# Design review: a minibinder against Neut_0448

The target is the UPF0301 protein Neut_0448, from Pseudomonadota.

Target sequence: MQAINLTDHFLIAMPRLEDSFFAKTLTYICEHNEQGALGLVVNRSTDLSVEKLLTQLGMSPQDPALSNLPVLLGGPVQVDNGFVLHEPVGAWRFTLSSNVVTGLTASIDILQAVADCQGPEKILVALGYSGWAAGQLEQELAQNAWLTVPAQSRILFELSFEERLPAAMKLLGIDFFNLSNEVGHA

Starting binder sequence: MTNEELVAMYEARMEALKKEHPEELFYLKIEDVGLSEEQLKEIAENRLRNAEAQAPFLRLLERMAAQ

Here is the predicted structure of the unmutated complex.
């Protein structure tokens, strides 16, 4: 079987991608298998900070630095539902590991822990997600809609969201302007 | 099945999961998600266009709930 597994990879949107939501996006693939894929766009933000999000959920965040941590717009699907991408993986109620150290959690227990300064060392909070039906991501790759590169913890957790796409492009040795020219002039 | 019917089916399943796991899932009211009117319009258009994109998330939640 020609199984392509892009779990724990970045997708870099190429200019020919027709979906305007995904133009100029960097997407982290949380899970990719024969039944489809699920990912989070990591370089688009909402107007919320994590501090504001926790307050809106009726929690009392104790760490003032959370006002500087943006809540991302992870994708166009179910934008009223949220996720925390985090390291280390933990034992949260609705959680999945994407690799040995990285977890994806969809339950509010992790948010209460973050509010109490007892959360994971590294977090990225998103509302909404990106989904692909079975075979859909593979078809889009065959049509050159995405470039792929293994994900890096540094890009996810140590860079600002604006820096993430350029940093991922750099892993491939590609300047963003050259990517546009390569599609148009290949 | 039409895209409207698929969306309704997936939304009904999401509501059922919220009732099965009260006060556990991470969600907000749509007016609180910090998105502009332009972003909400873009998302509404995508919802119908990409109805099947909801299936991976629901399957993931069901697996997580079973752990």
């Amino acid at each position: 079987m020609q199984a392509i597994n892009l779990t724990d990879h970045f997708l870099i949107a190429m200019p020919r991608l027709e979906d305007s939501f995904f133009a100029k996006t960097l997407t982290y693939i949380c899970e990719h298998n024969e039944q489809g894929a699920l990912g989070l766009v990591v370089n688009r933000s909402t107007d919320l900070s994590v501090e504001k999000l926790l307050t809106q959920l009726g929690m009392s965040p104790q760490d003032p630095a959370l006002s500087n941590l943006p809540v991302l717009l992870g994708g166009p699907v179910q934008v009223d539902n949220g996720f925390v991408l985090h390291e280390p993986v933990g034992a949260w109620r609705f959680t999945l590991s994407s690799n040995v150290v990285t977890g994806l959690t969809a339950s509010i227990d992790i948010l209460q822990a973050v509010a109490d300064c007892q959360g994971p060392e590294k977090i990225l909070v998103a509302l909404g997600y990106s989904g692909w039906a079975a075979g859909q991501l593979e078809q889009e790759l065959a049509q050159n809609a995405w470039l792929t590169v293994p994900a890096q913890s540094r890009i996810l957790f140590e860079l600002s969201f604006e820096e993430r796409l350029p940093a991922a492009m750099k892993l491939l040795g590609i300047d963003f302007f050259n990517l546009s020219n390569e599609v148009g002039h290949a | 099945m039409t895209n409207e019917e698929l969306v309704a089916m997936y939304e009904a399943r999401m509501e059922a999961l919220k009732k099965e796991h009260p006060e556990e899932l991470f969600y907000l009211k749509i007016e609180d998600v910090g998105l502009s009117e332009e972003q909400l319009k873009e998302i509404a258009e995508n919802r119908l266009r990409n109805a099947e994109a909801q299936a991976p998330f629901l399957r993931l939640l069901e697996r997580m709930a079973a752990q």

All structures and binding effects described here are inferred by computation, not measured.

## Helices 2 and 3 and neighboring sites

The first variant makes the substitution M64I in the starting design, the initial reference. On binder helix 3, M64 rests against target F94, T95 and L96. Once M64I is introduced, the binder is predicted to be neither tighter nor weaker. The shorter, branched isoleucine keeps F94 and T95 but loses L96, apparently at little cost. The reference stays.

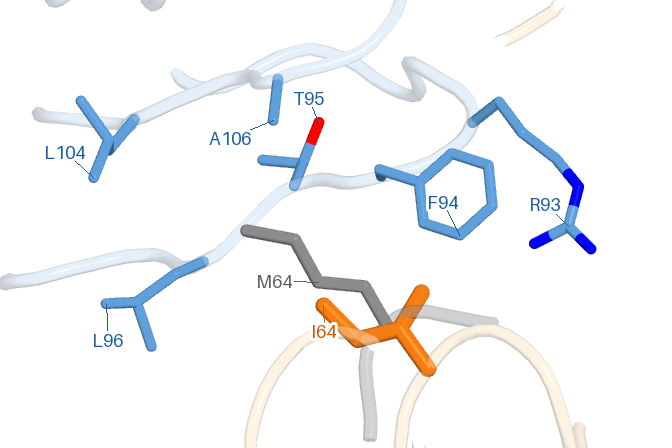
M64I beside target F94, T95 and L96, with the old side chain gray, the new one orange and target residues blue. The close-ups each come from a single predicted structure, whose polar contacts are dashed; the text counts only contacts that most of the models share.

N46W replaces a helix 2 asparagine that hydrogen-bonds to target D19 and touches P76. The substitution likely favors complex formation. Tryptophan keeps the hydrogen bond and lies against target D19, F22, P76 and V77. Indole probably suits this site because it combines a hydrogen-bond donor with a broad nonpolar face. N46W is carried forward.

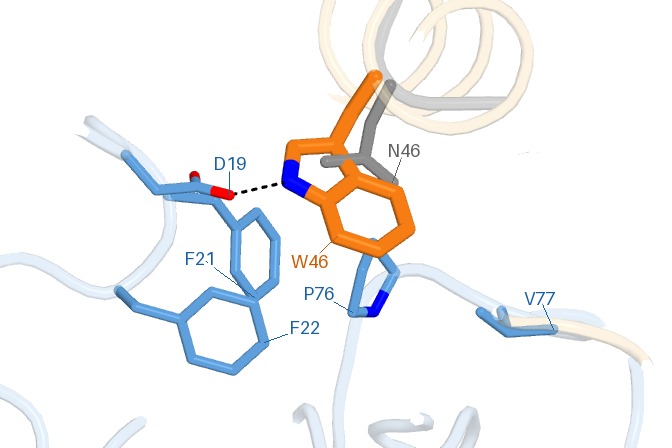
N46W among target D19, F21, F22, P76 and V77.

F57G removes a helix 3 ring that contacts target L38, F83, A106 and Y129. When it is applied, binding should strengthen. Glycine only grazes L38 and Y129, while binder L61 reaches target F83 and binder Q67 hydrogen-bonds to the backbone of target T95. Glycine usually destabilizes helices, but losing the ring may let this one settle differently against the target. F57G joins the reference.

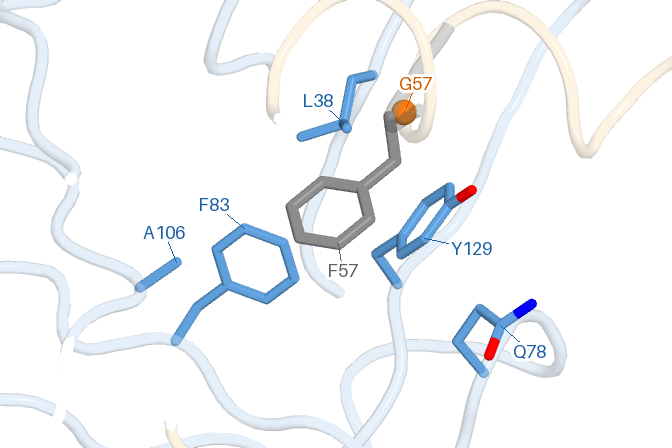
F57G with target L38, Q78, F83, A106 and Y129.

E11D/I43S/L60A changes helices 1, 2 and 3. E11 has no stable target partner, I43 touches target F21, P76 and V79, and L60 meets target L38 and L96. With these substitutions, predicted binding improves. D11 hydrogen-bonds to target Q78 and S43 to the backbone of target P76, while A60 hardly reaches the surface. The new polar contacts may outweigh the lost packing, though no substitution can be credited individually. This variant becomes the reference.

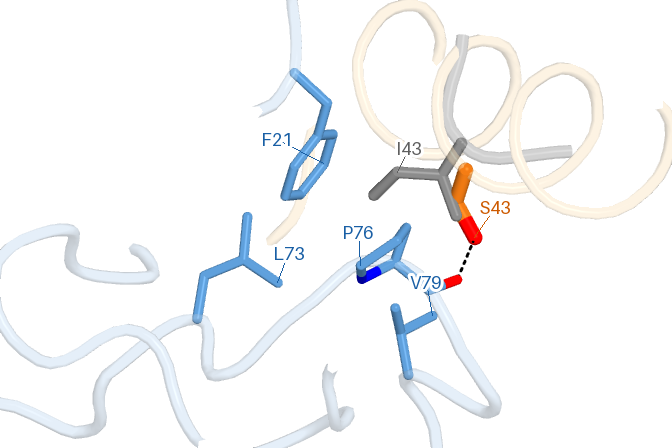
I43S with target F21, L73, P76 and V79.

## The long loop and its flanking helices

Y10W/E24W/D32G alters helix 1 and the following loop. Y10 brushes target Q78, and D32 touches target Q56. E24 lies against target R93 and F94, forming a salt bridge with R93. Under these substitutions, modelled affinity moves downward. W10 has no lasting contact, W24 adds target D109 but loses the salt bridge, and the G32 backbone hydrogen-bonds to target D80. Binder V33 also leaves target D80 and L127. Lost charge pairing or a looser loop could be responsible, and the set is dropped.

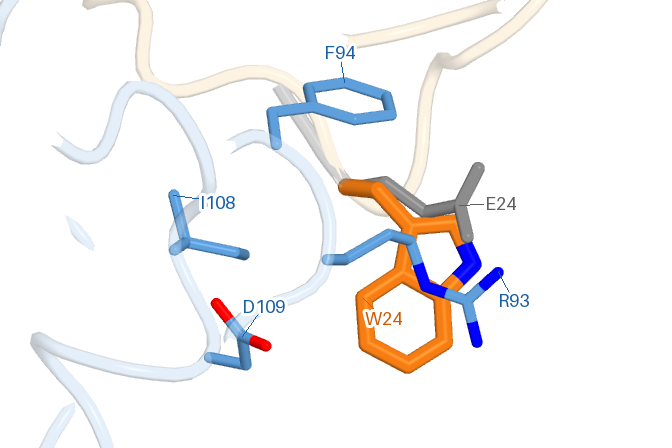
E24W with target R93, F94, I108 and D109.

In M9A/E23D/A53S, the original M9 has no stable target contact, E23 skims target I108, and A53 on helix 3 touches target W132. Grafting the set onto the reference leaves its predicted grip unchanged. A9 and D23 remain peripheral, while S53 hydrogen-bonds to target Q136 and, backbone to backbone, to W132. These bonds may only repay the cost of displacing water. The set is not kept.

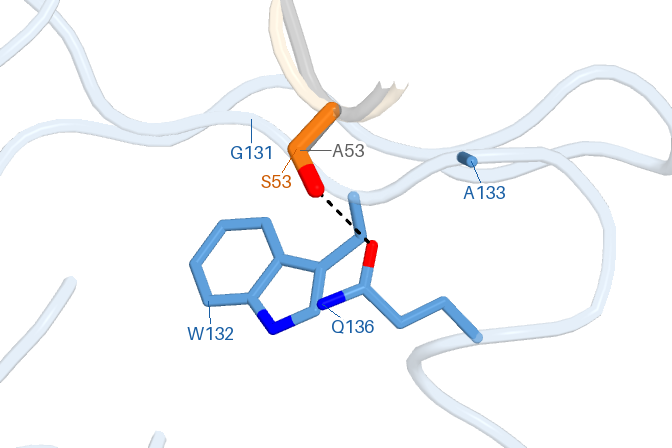
A53S with target G131, W132, A133 and Q136.

I30K replaces a loop isoleucine lying against target D80. Once it is introduced, the binder is expected to become neither tighter nor weaker. Lysine forms a salt bridge with D80, while binder V33 loses target L127. A solvent-exposed ion pair often yields little net energy, which may apply here. The reference keeps I30.

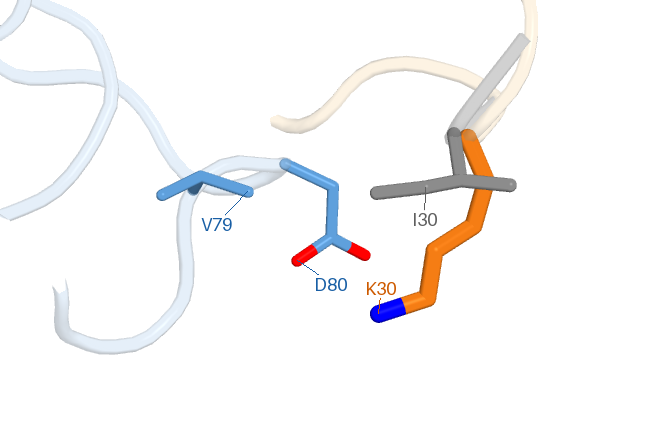
I30K beside target V79 and D80.

M64A trims the helix 3 methionine that covers target F94, T95 and L96. It likely leaves complex formation unaffected. Alanine still touches F94 and L96, and binder A60 and L61 now meet L96 too. Together with M64I, this suggests that methionine's length is dispensable. The reference is unchanged.

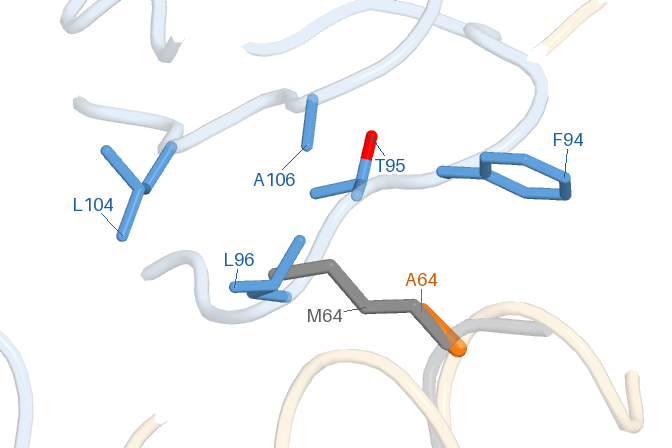
M64A with target F94, T95, L96, L104 and A106.

F26L changes a loop residue seated in a hydrophobic target pocket that includes L53, F83, V84, L111, V125 and L127. When it is applied, binding should persist unchanged. Leucine touches less of the pocket, although it keeps L111 and adds target L57. Its backbone hydrogen bonds to target G82 and A106 survive and may matter more than the ring. F26 stays.

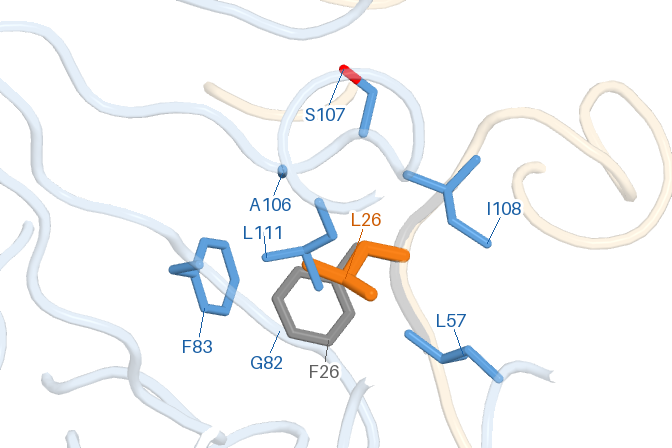
F26L among target L57, G82, F83, A106 and L111.

M14L/D32I/L58V spans helix 1, the loop and helix 3. M14 contacts target Q78 and N81, D32 touches target Q56, and the L58 backbone hydrogen-bonds to target Y129. With this set, computed binding weakens. I32 keeps Q56, but L14 loses N81 and V58 loses the Y129 bond. The links from binder D11 to target Q78 and binder K18 to target D80 also disappear. The helices may sit less well, though the individual effects cannot be separated. The set is discarded.

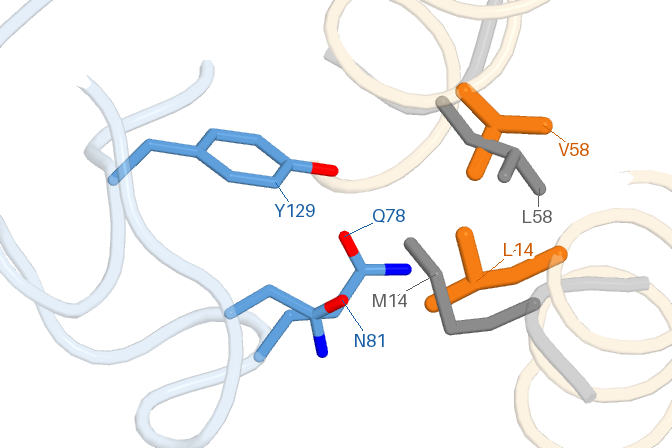
M14L and L58V with target Q78, N81 and Y129.

R63H replaces a helix 3 arginine that forms a salt bridge with target E31. Under this substitution, predicted affinity does not move. The shorter, mostly neutral histidine finds no stable partner, so the bridge seems to contribute little. The reference retains R63.

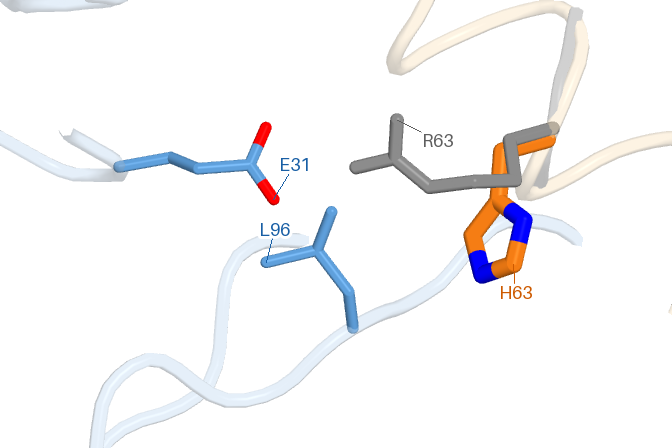
R63H with target E31 and L96.

F26T puts a small polar residue in place of the ring that fills the pocket around target L111. Grafting it onto the reference leaves the modelled grip unchanged. Threonine preserves the backbone pairing with target G82 and A106, and hydrogen-bonds to the target backbone at A106, S107 and I108. These bonds may offset lost packing, and the backbone pairing is again a shared feature, as with leucine. F26T is not adopted.

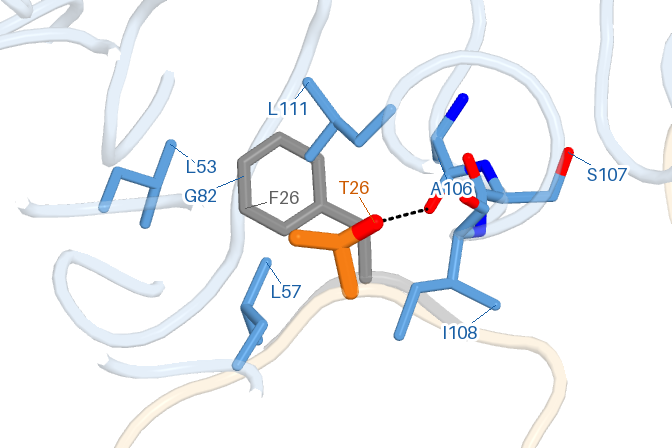
F26T among target G82, A106, S107, I108 and L111.

## Around target Q136, D80 and Q56

A53S, now alone, changes the helix 3 alanine that touches target W132. Once it is introduced, the binder is computed to be neither tighter nor weaker. Serine again hydrogen-bonds to target Q136, probably an even exchange for bonds to water. A53 remains.

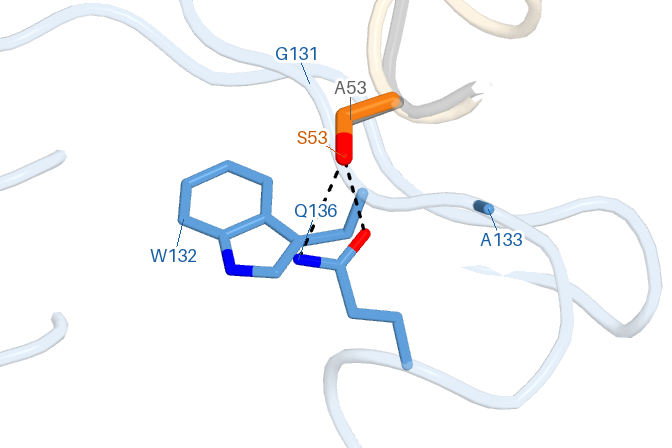
A53S beside target G131, W132, A133 and Q136.

K18R replaces the helix 1 lysine that pairs with target D80. It likely has no effect on complex formation. Arginine keeps the salt bridge and adds a hydrogen bond to target N81, suggesting that either positive side chain serves. The reference keeps K18.

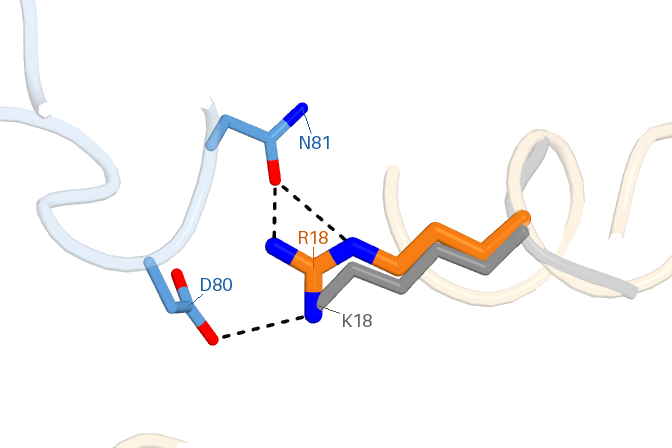
K18R with target D80 and N81.

L28K/S43Y/R59T alters the loop and helices 2 and 3. L28 nestles against target L53, L57 and L127, while S43 and R59 hydrogen-bond to the target backbone at P76 and Q35, respectively. When the set is applied, binding should weaken. K28 gives up L57 and L127 and bonds to target Q56. Y43 trades its hydrogen bond for contact with target F21 and V79, and T59 has no stable partner. Placing a charge among leucines is a plausible cost, but so are the lost hydrogen bonds. The set is dropped.

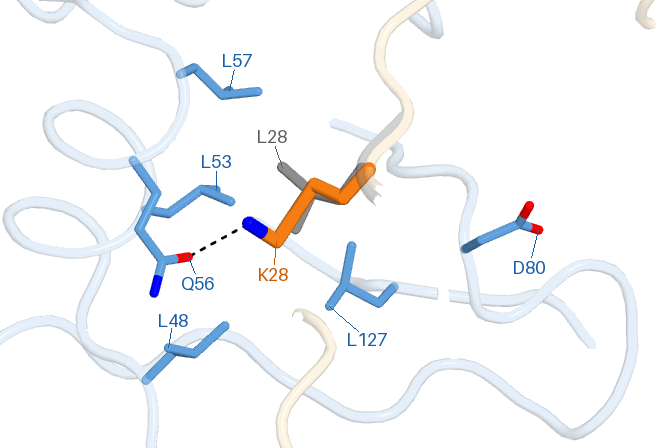
L28K among target L53, Q56, L57, D80 and L127.

D32L replaces the loop aspartate resting against target Q56. With it, predicted binding holds steady. Leucine makes the same contact, so the charge appears unnecessary, and its removal alone probably does not explain the sets containing D32G or D32I. The reference keeps D32.

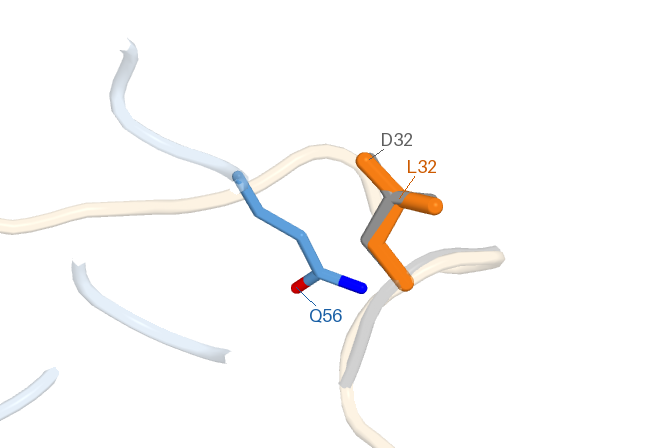
D32L beside target Q56.

## The whole interface

The best design overall carries E11D/I43S/N46W/F57G/L60A and is predicted to bind far better than the start, with a confidently modelled interface.

Final binder sequence: MTNEELVAMYDARMEALKKEHPEELFYLKIEDVGLSEEQLKESAEWRLRNAEAQAPGLRALERMAAQ

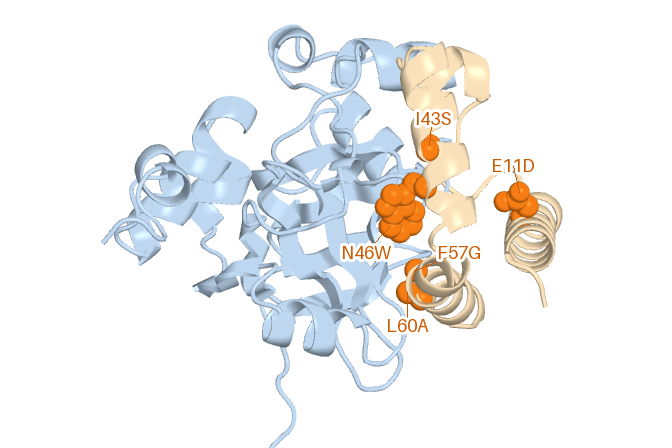
The final complex, with the target pale blue, the binder pale orange and side chains that differ from the start as orange spheres.

The predictions most directly favor tryptophan at binder position 46, offering a hydrogen bond to target D19 and an aromatic face to F21, F22, P76 and V77. They also favor glycine over phenylalanine at 57, with binder L61 meeting target F83. Short polar residues at 11 and 43 and alanine at 60 are favored as a group.

The binder loop appears to anchor through backbone hydrogen bonds, from 24 to target I108, 26 to G82 and A106, 28 to D80, and 34 to D47. Binder position 26 accepts phenylalanine, leucine or threonine, and positions 18, 30, 32, 53, 63 and 64 each tolerate a substitution without predicted gain.

The predictions favor caution about removing the acid at binder position 24, putting a charge at hydrophobic 28, adding bulk at 43, or disturbing the contacts of M14 and L58, although each of these changes is tested only in combination. An extra hydrogen bond or salt bridge is not enough by itself to expect tighter binding.